The target is a universal stress protein (UspA-like) from Natrialbaceae: MSFNTILIGIGPGDRDRMTRLASETIDVAKPTGATIVLLQVFSADEFDDTARKLEFDPSEEDVDADVVARRNMTIHEFIEKFEQAGVDYTIRGEIGKAEEEIVRVAESIDADRVFVGGRNRSPTGKAVFGSVSQAVMLSSPCPVTFVRHELDD

The starting binder is a nanobody (VHH) of 122 residues: DVQLVESGGGSVQAGGSLRLSCAASGRTLSLITMAWFRQAPGKEREFVVAISLILGTASYADSVKGRFTISVDNAKDTVYLQMNSLKPEDTAVYYCAAGPLYSKYSESYDYWGLGTQVTVSS

Here is the predicted structure of the unmutated complex.
């Protein structure tokens, strides 16, 4: 089986907690030669806030989710790791519900694997899946790898 | 819709230096990478260097590492390739490439310049 394209799906609110997601995805992409598509899904509010922090007018026609995603500082640590590892990558942005947009983009790019991550522990320490990752696992057009963030409280 | 224009090619003796430039125009906000490839007569086009327009970091082919340096104008629409300690095997047409994909593979780039000749005599 060959891997040509791997999708990493990142939803609103969890970007800083997915530090292992990049390294696990690189471990697959590097030996296979697959291209990593890093997808950021913004809520409408998050898109507006991020665009304004970057000094874009989000109502301008040429400012879309891809432009904002590429300039978003929160992903720079991920792409630094991609570049250091010598893997191919690109960056996509979408506005909408994370689980819906991740599945839709996976279909549109013909992804061979989707990576999602997140905390899988409740405040009481029980293992739970977040609603976004659970929905992606049930609806994805291709295999899904869930990357658990380990807690060091 | 991006246009790339190379300049700075020419002839030099081995051990010499040249500086290439590549100016991008058009829809440059779509770009995340600019790169240089080269093609010697009768050979496949080969990767020389890529620079991230997001981070400003560069990845070099082993054959040029330590001799070539890429840099980006502050406006991020022009890249320069400083080529030092040139060797006869560096003789090639040098092509600027750009795209929304960070890659060392030529087939991953959407936009190409027409190329500039570099000739290194022994």
């Amino acid at each position: 089986m060959s891997f040509n394209t791997i999708l990493i799906g990142i939803g609103p609110g969890d970007r800083d907690r997915m530090t292992r997601l990049a390294s696990e995805t690189i471990d697959v992409a590097k030996p296979t030669g697959a291209t990593i598509v890093l997808l950021q899904v913004f809520s409408a509010d998050e898109f507006d806030d991020t665009a304004r922090k970057l000094e874009f007018d989000p109502s301008e026609e040429d400012v879309d989710a891809d432009v904002v995603a590429r300039r978003n500082m929160t992903i720079h640590e991920f792409i630094e790791k991609f570049e250091q590892a010598g893997v191919d990558y690109t960056i996509r942005g979408e506005i909408g519900k994370a689980e819906e947009e991740i599945v839709r983009v996976a279909e549109s790019i013909d992804a061979d694997r989707v990576f999602v991550g997140g905390r899988n522990r409740s405040p009481t320490g029980k293992a739970v899946f977040g609603s976004v990752s659970q929905a992606v696992m049930l609806s994805s057009p291709c295999p899904v790898t869930f990357v658990r963030h380990e807690l060091d409280d | 819709d991006v246009q790339l224009v190379e300049s700075g090619g020419g002839s030099v003796q081995a051990g010499g230096s040249l500086r290439l430039s590549c100016a991008a125009s058009g829809r440059t906000l779509s770009l995340i990478t600019m790169a240089w490839f080269r093609q010697a007569p009768g050979k496949e086009r080969e990767f020389v260097v890529a620079i991230s327009l997001i981070l400003g970091t560069a990845s070099y082919a082993d054959s040029v590492k330590g001799r070539f340096t890429i840099s980006v104008d502050n406006a991020k629409d022009t890249v320069y390739l400083q080529m030092n300690s040139l060797k006869p095997e560096d003789t090639a047409v040098y092509y600027c490439a750009a795209g929304p994909l960070y890659s060392k593979y030529s087939e991953s780039y959407d936009y190409w310049g027409l190329g500039t000749q570099v000739t290194v005599s022994s």

Residues are numbered sequentially along each chain, without an antibody numbering scheme. The site on the target spans a helical surface, including R70, H76, I79, E80 and E83, and a neighbouring stretch that runs from loop residue D88 into the strand at Y89 and T90. In the starting model, the binder's CDR1 lies by R70, CDR2 covers H76 to E83, and CDR3 follows the strand. All structures and outcomes described here are computed, and none has been confirmed by experiment.

## Mutant 1: I54G

Binder I54, in CDR2, rests against target H76 and I79, and I54G removes its side chain. The mutant ranks far worse than the starting design. No reliable binding geometry is predicted, which suggests that the isoleucine supplies important nonpolar packing, although glycine may also loosen the loop.

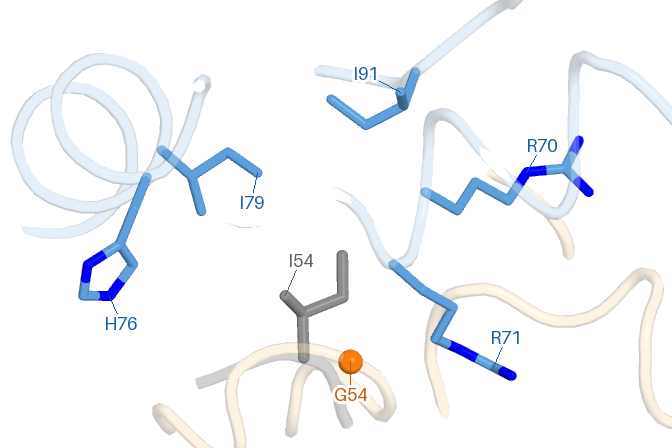
I54G near target H76 and I79, with the old side chain in gray, the new residue in orange and the target's residues in blue. Throughout, dashed lines are the polar contacts of just the one model drawn; the text counts only contacts that most of the models share.

## Mutant 2: L29I, S30R, L55G

In CDR1, L29 grazes target R70 and R71, and S30 has a backbone hydrogen bond with R70. In CDR2, L55 covers target H76, I79 and E80. With all three changed, the modelled interface deteriorates. I29 meets target F56 and V67, and R30 and R27 form salt bridges with target D64 and D62, but G55 offers only a backbone hydrogen bond to target E83. Losing the leucine's packing may outweigh these gains.

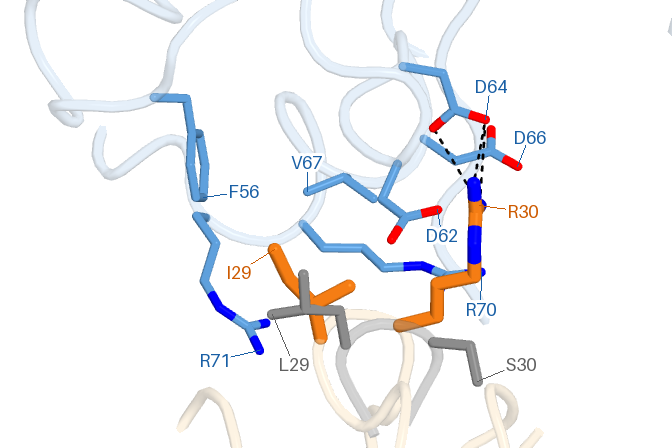
L29I and S30R near target F56, D64, V67 and R70.

## Mutant 3: I32V

I32V trims one carbon from a CDR1 residue that lies against target R70 and Y89. The design ranks worse, and its placement becomes uncertain. Isoleucine's extra reach probably helps it span helix and strand.

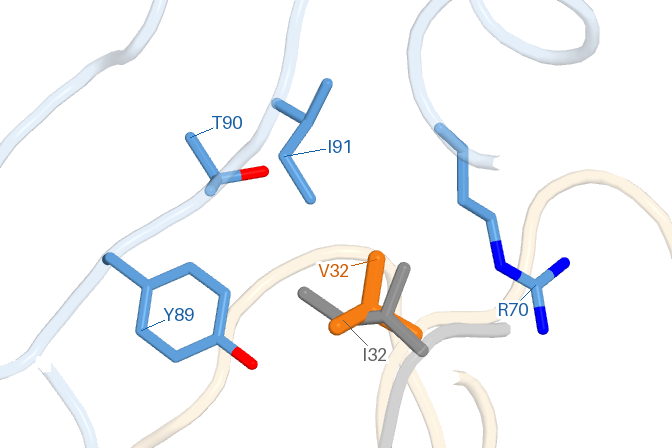
I32V beside target R70 and Y89.

## Mutant 4: S106E

S106E adds a negative charge at a CDR3 position with no consistent target contact. The ranking is essentially unchanged, and the starting design is retained. Glutamate finds no steady partner either, which likely explains the indifference.

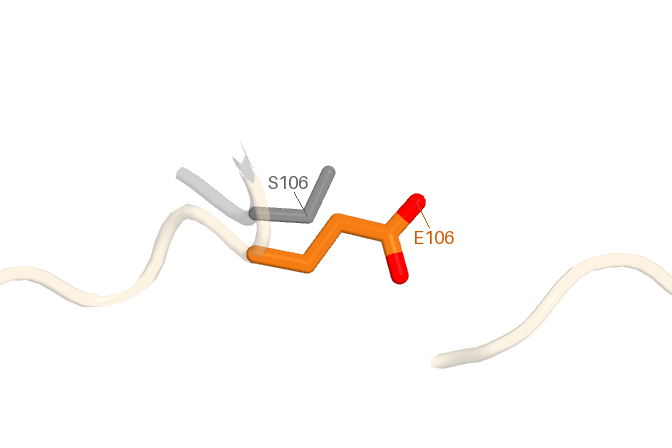
S106E, with no target residue close enough to draw.

## Mutant 5: L55W

L55W puts a bulky aromatic group where leucine touches target H76, I79 and E80. The modelled interface deteriorates sharply, leaving no dependable complex. Tryptophan may be too large for this patch, even though it is also hydrophobic.

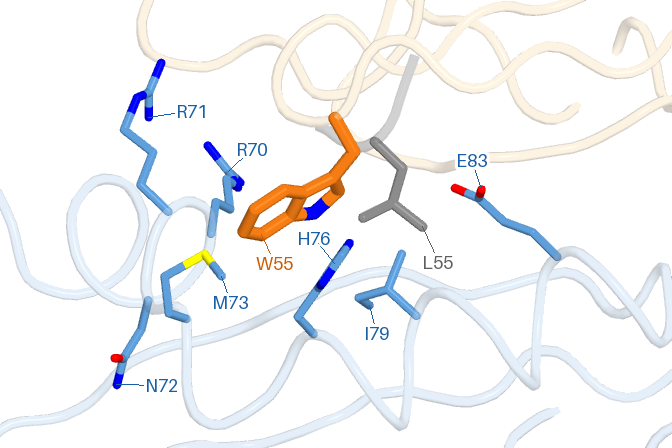
L55W near target H76, I79 and E83.

## Mutant 6: L101T

L101, in CDR3, leans on target Y89 and T90, and L101T makes it smaller and more polar. This mutant ranks better and becomes the best design so far. T101 only brushes target T35, Y89 and T90, while binder R27 gains a salt bridge to target D62. Threonine favors extended backbones, so it may help neighbouring Y102 pair with the target strand.

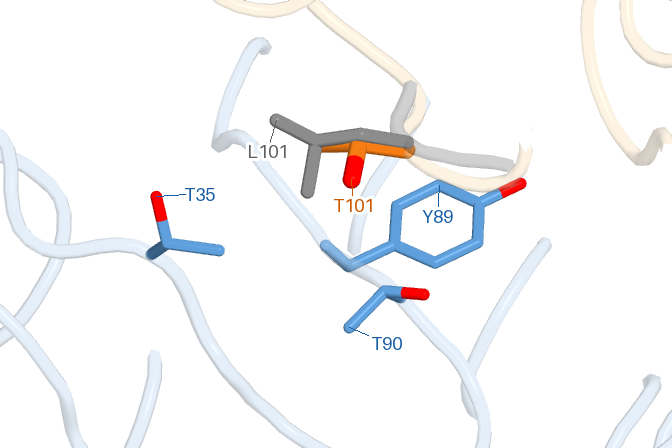
L101T beside target T35, Y89 and T90.

## Mutant 7: T57V, T101L, S108L

These changes replace three hydroxyl-bearing residues with nonpolar ones: T57 in CDR2, hydrogen-bonded to target E83; T101, lightly touching the strand; and S108 in CDR3, grazing target D88. The result ranks far worse than the best design so far and cannot be placed reliably. Valine cannot make the hydroxyl's bond, and T101L undoes an earlier gain, but the individual costs are not separable.

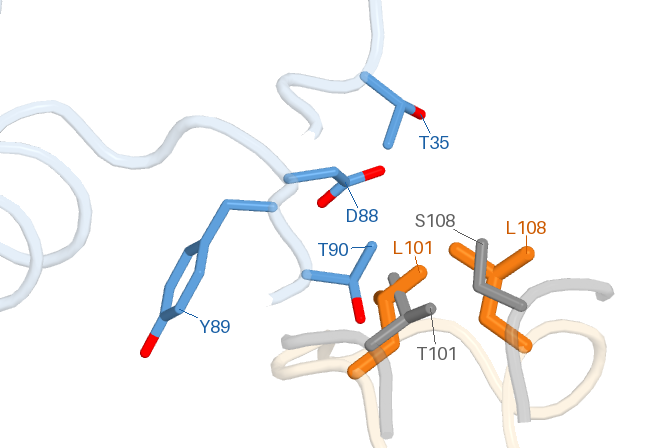
T101L and S108L near target T35, D88, Y89 and T90.

## Mutant 8: P100T

P100T removes the proline ring from a CDR3 residue that has a backbone hydrogen bond with target T90. The ranking holds level, and the change is not kept. The bond survives, presumably because it needs no particular side chain, though binder R27 loses its salt bridge to target D62.

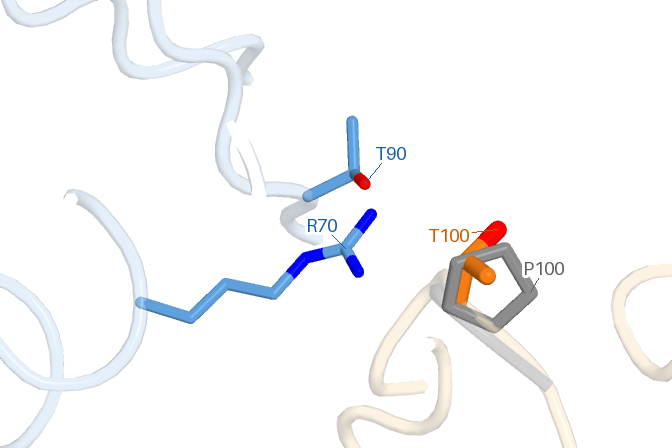
P100T near target R70 and T90.

## Mutant 9: L29N, S30G, L55F

Binder L29 now lies against target D62 and V67, both it and S30 have backbone hydrogen bonds with target R70, and L55 still covers target H76, I79 and E80. Changing all three makes the modelled interface deteriorate severely, with no trustworthy arrangement left. Poor fit of an aromatic ring at 55 would echo L55W, although the CDR1 changes may contribute.

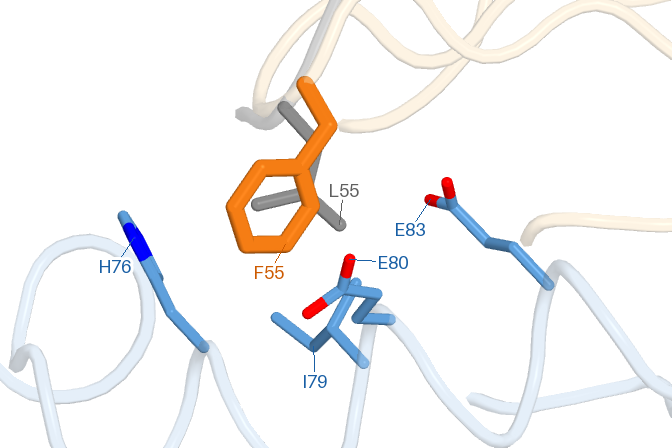
L55F among target H76, I79, E80 and E83.

## Mutant 10: K104L

K104L removes a positive charge from a CDR3 residue in marginal contact with target D88. It ranks better and is carried forward with L101T. L104 merely skims target G86 and D88, and binder S103 and Y105 lose their packing against D88. The contacts do not explain the gain.

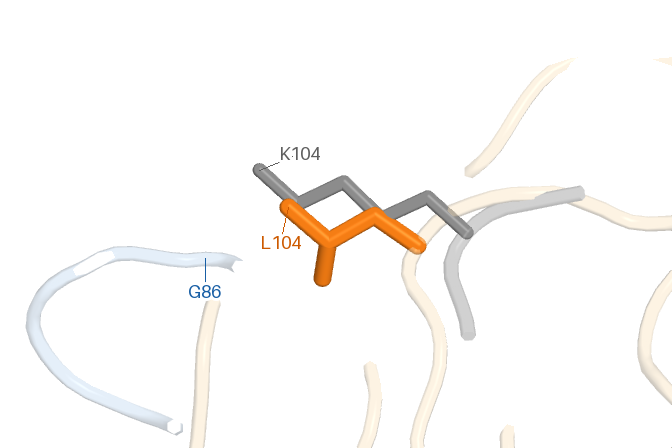
K104L beside target G86.

## Mutant 11: S30R

S30, now only grazing target R70, is changed to arginine on its own. The modelled interface is about as good as before, so serine stays. R30 forms a salt bridge with target D64, touches V67 and has a backbone hydrogen bond with R70. Repulsion from that same positively charged R70 may cancel the benefit.

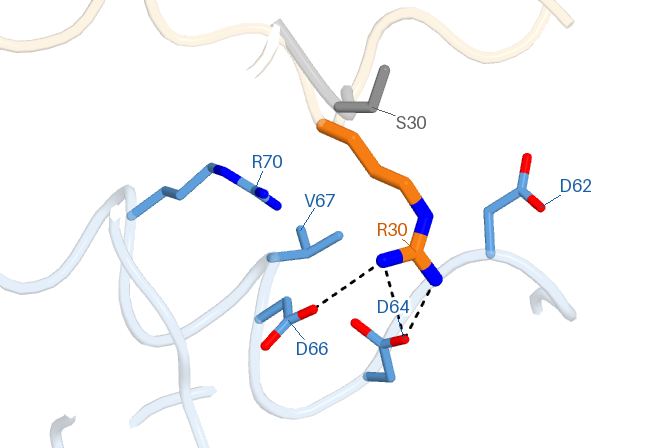
S30R near target D64, V67 and R70.

## Mutant 12: S52G, G56L, S108K

In CDR2, S52 hydrogen-bonds to target E83 and G56 has no regular partner; in CDR3, S108 now hydrogen-bonds to target D88. The modelled interface improves, and all three changes join the best design so far. K108 forms a salt bridge with target D88 and a hydrogen bond with target T35, and binder S103 regains its packing against D88. G52 scarcely reaches E83, L56 makes no steady contact, and binder I54 loses its packing with target H76. The new charge pair is a plausible cause, but no mutant isolates it.

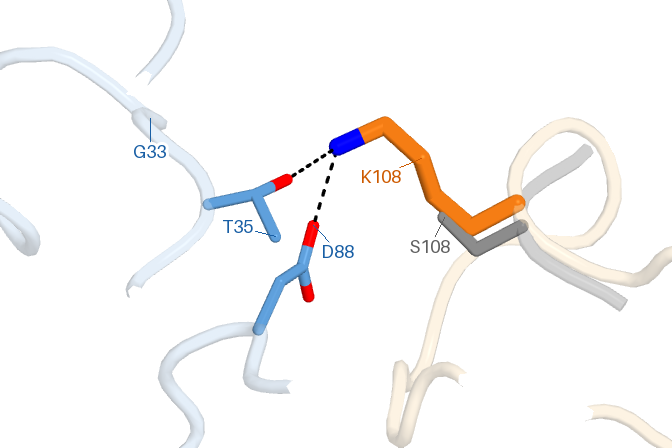
S108K near target G33, T35 and D88.

## Mutant 13: P100T

P100T is applied to the updated design, where proline still has its backbone hydrogen bond with target T90. The mutant ranks about the same and is set aside. The bond persists and binder I54 gains contact with target R70, consistent with position 100 acting mainly through its backbone.

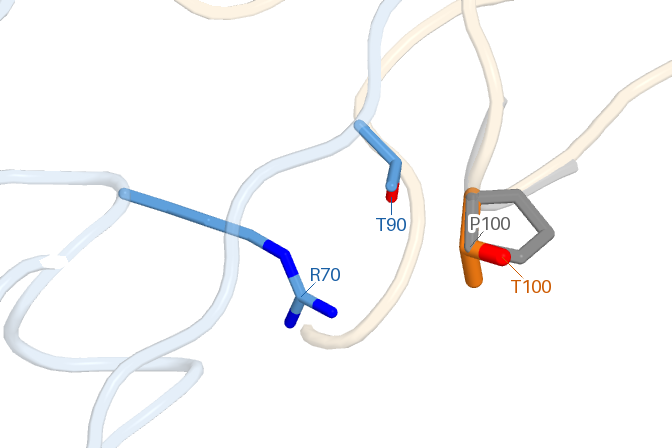
P100T beside target R70 and T90.

## Mutant 14: I32V, I54N, Y102L

Binder I32 contacts target R70 and Y89, and I54 contacts target I79. Y102, in CDR3, rests on target E83 and Y89 and pairs backbone to backbone with Y89. The triple mutant ranks far worse, without a credible docked structure. Earlier losses at 32 and 54 suggest that reduced nonpolar packing is responsible, while the share due to Y102L is unknown.

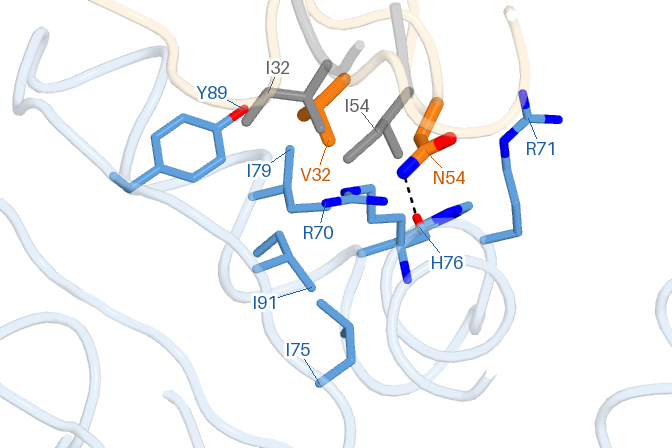
I54N and I32V near target R70, H76, I79 and Y89.

## Mutant 15: L29F, Y102D, L104Y

Before these changes, L29 touches target V67 and R70, Y102 lies against target E83 and Y89, and L104 skims target G86 and D88. The modelled interface deteriorates greatly, and the binder's position is unresolved. Aspartate at 102 would trade aromatic packing for a negative charge near E83, a likely penalty, though the larger rings at 29 and 104 could also interfere.

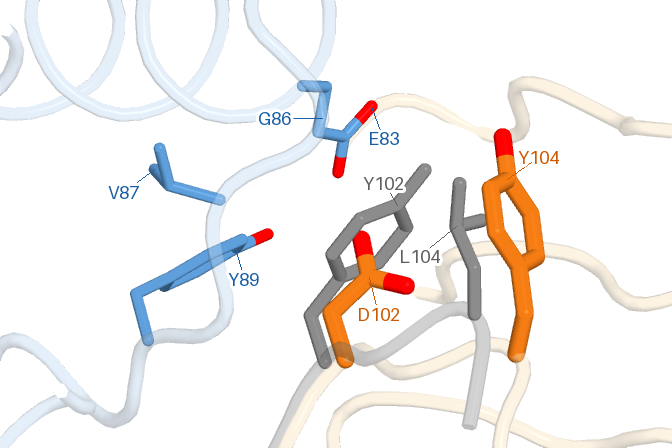
Y102D and L104Y near target E83, G86, V87 and Y89.

## Mutant 16: Y105L

Y105L replaces a CDR3 tyrosine that only just reaches target D88. The ranking hardly moves, and tyrosine is retained. Leucine makes similarly faint contact, suggesting a peripheral position, and the salt bridge from binder R27 to target D62 disappears at no evident cost.

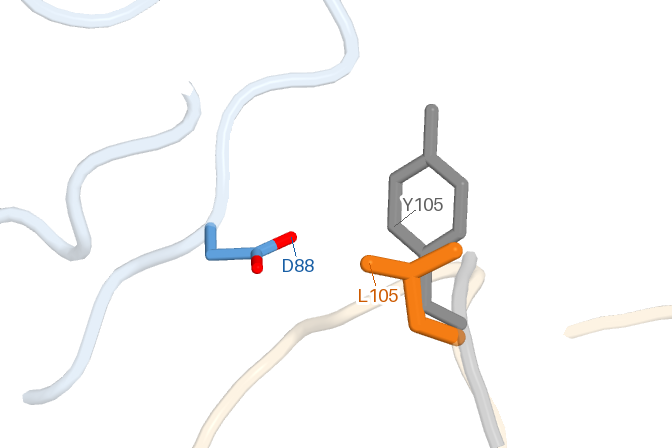
Y105L beside target D88.

## Mutant 17: S30G

S30G deletes the side chain of a CDR1 residue in slight contact with target R70. The mutant ranks on a par with the best design so far and is not adopted. Glycine brushes R70 too, so the serine side chain probably contributes little.

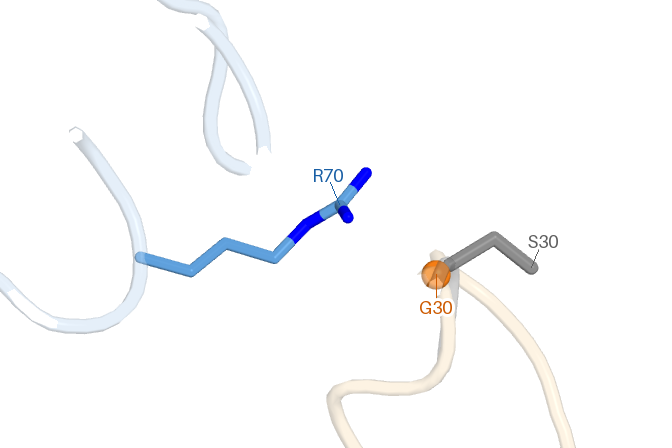
S30G beside target R70.

## The best design and what the target favors

The best design overall is mutant 12, which carries S52G, G56L, L101T, K104L and S108K: DVQLVESGGGSVQAGGSLRLSCAASGRTLSLITMAWFRQAPGKEREFVVAIGLILLTASYADSVKGRFTISVDNAKDTVYLQMNSLKPEDTAVYYCAAGPTYSLYSEKYDYWGLGTQVTVSS

It ranks far better than the starting design, and its interface is predicted with confidence.

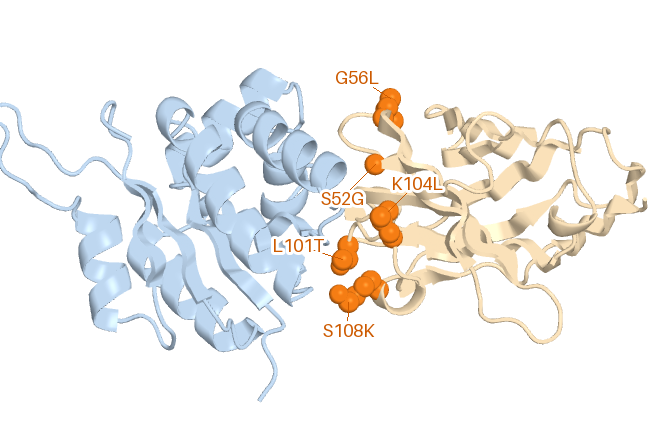
The final complex, with the target in pale blue, the binder in pale orange and the side chains that differ from the start as orange spheres.

The predictions favor a core of medium-sized aliphatic side chains: binder I32 against target R70 and Y89, I54 against I79, and L55 across H76, I79 and E80. Beside them, binder Y102 provides aromatic packing and, with P100, backbone hydrogen bonds to the target strand, although Y102 is only ever changed in combination. Threonine is preferred to leucine at 101, and leucine to lysine at 104.

Around this core, the favored design gives the target's acidic residues polar or positive partners: binder T57 for E83, and S103 and K108 for D88. The salt bridge from binder R27 to target D62 appears dispensable, and binder positions 30, 100, 105 and 106 tolerate the single changes tried. The predictions disfavor shrinking 32 or 54 and placing tryptophan at 55. Combined changes also argue, less directly, against glycine or phenylalanine at 55, losing the hydroxyl at 57, and removing the aromatic ring at 102.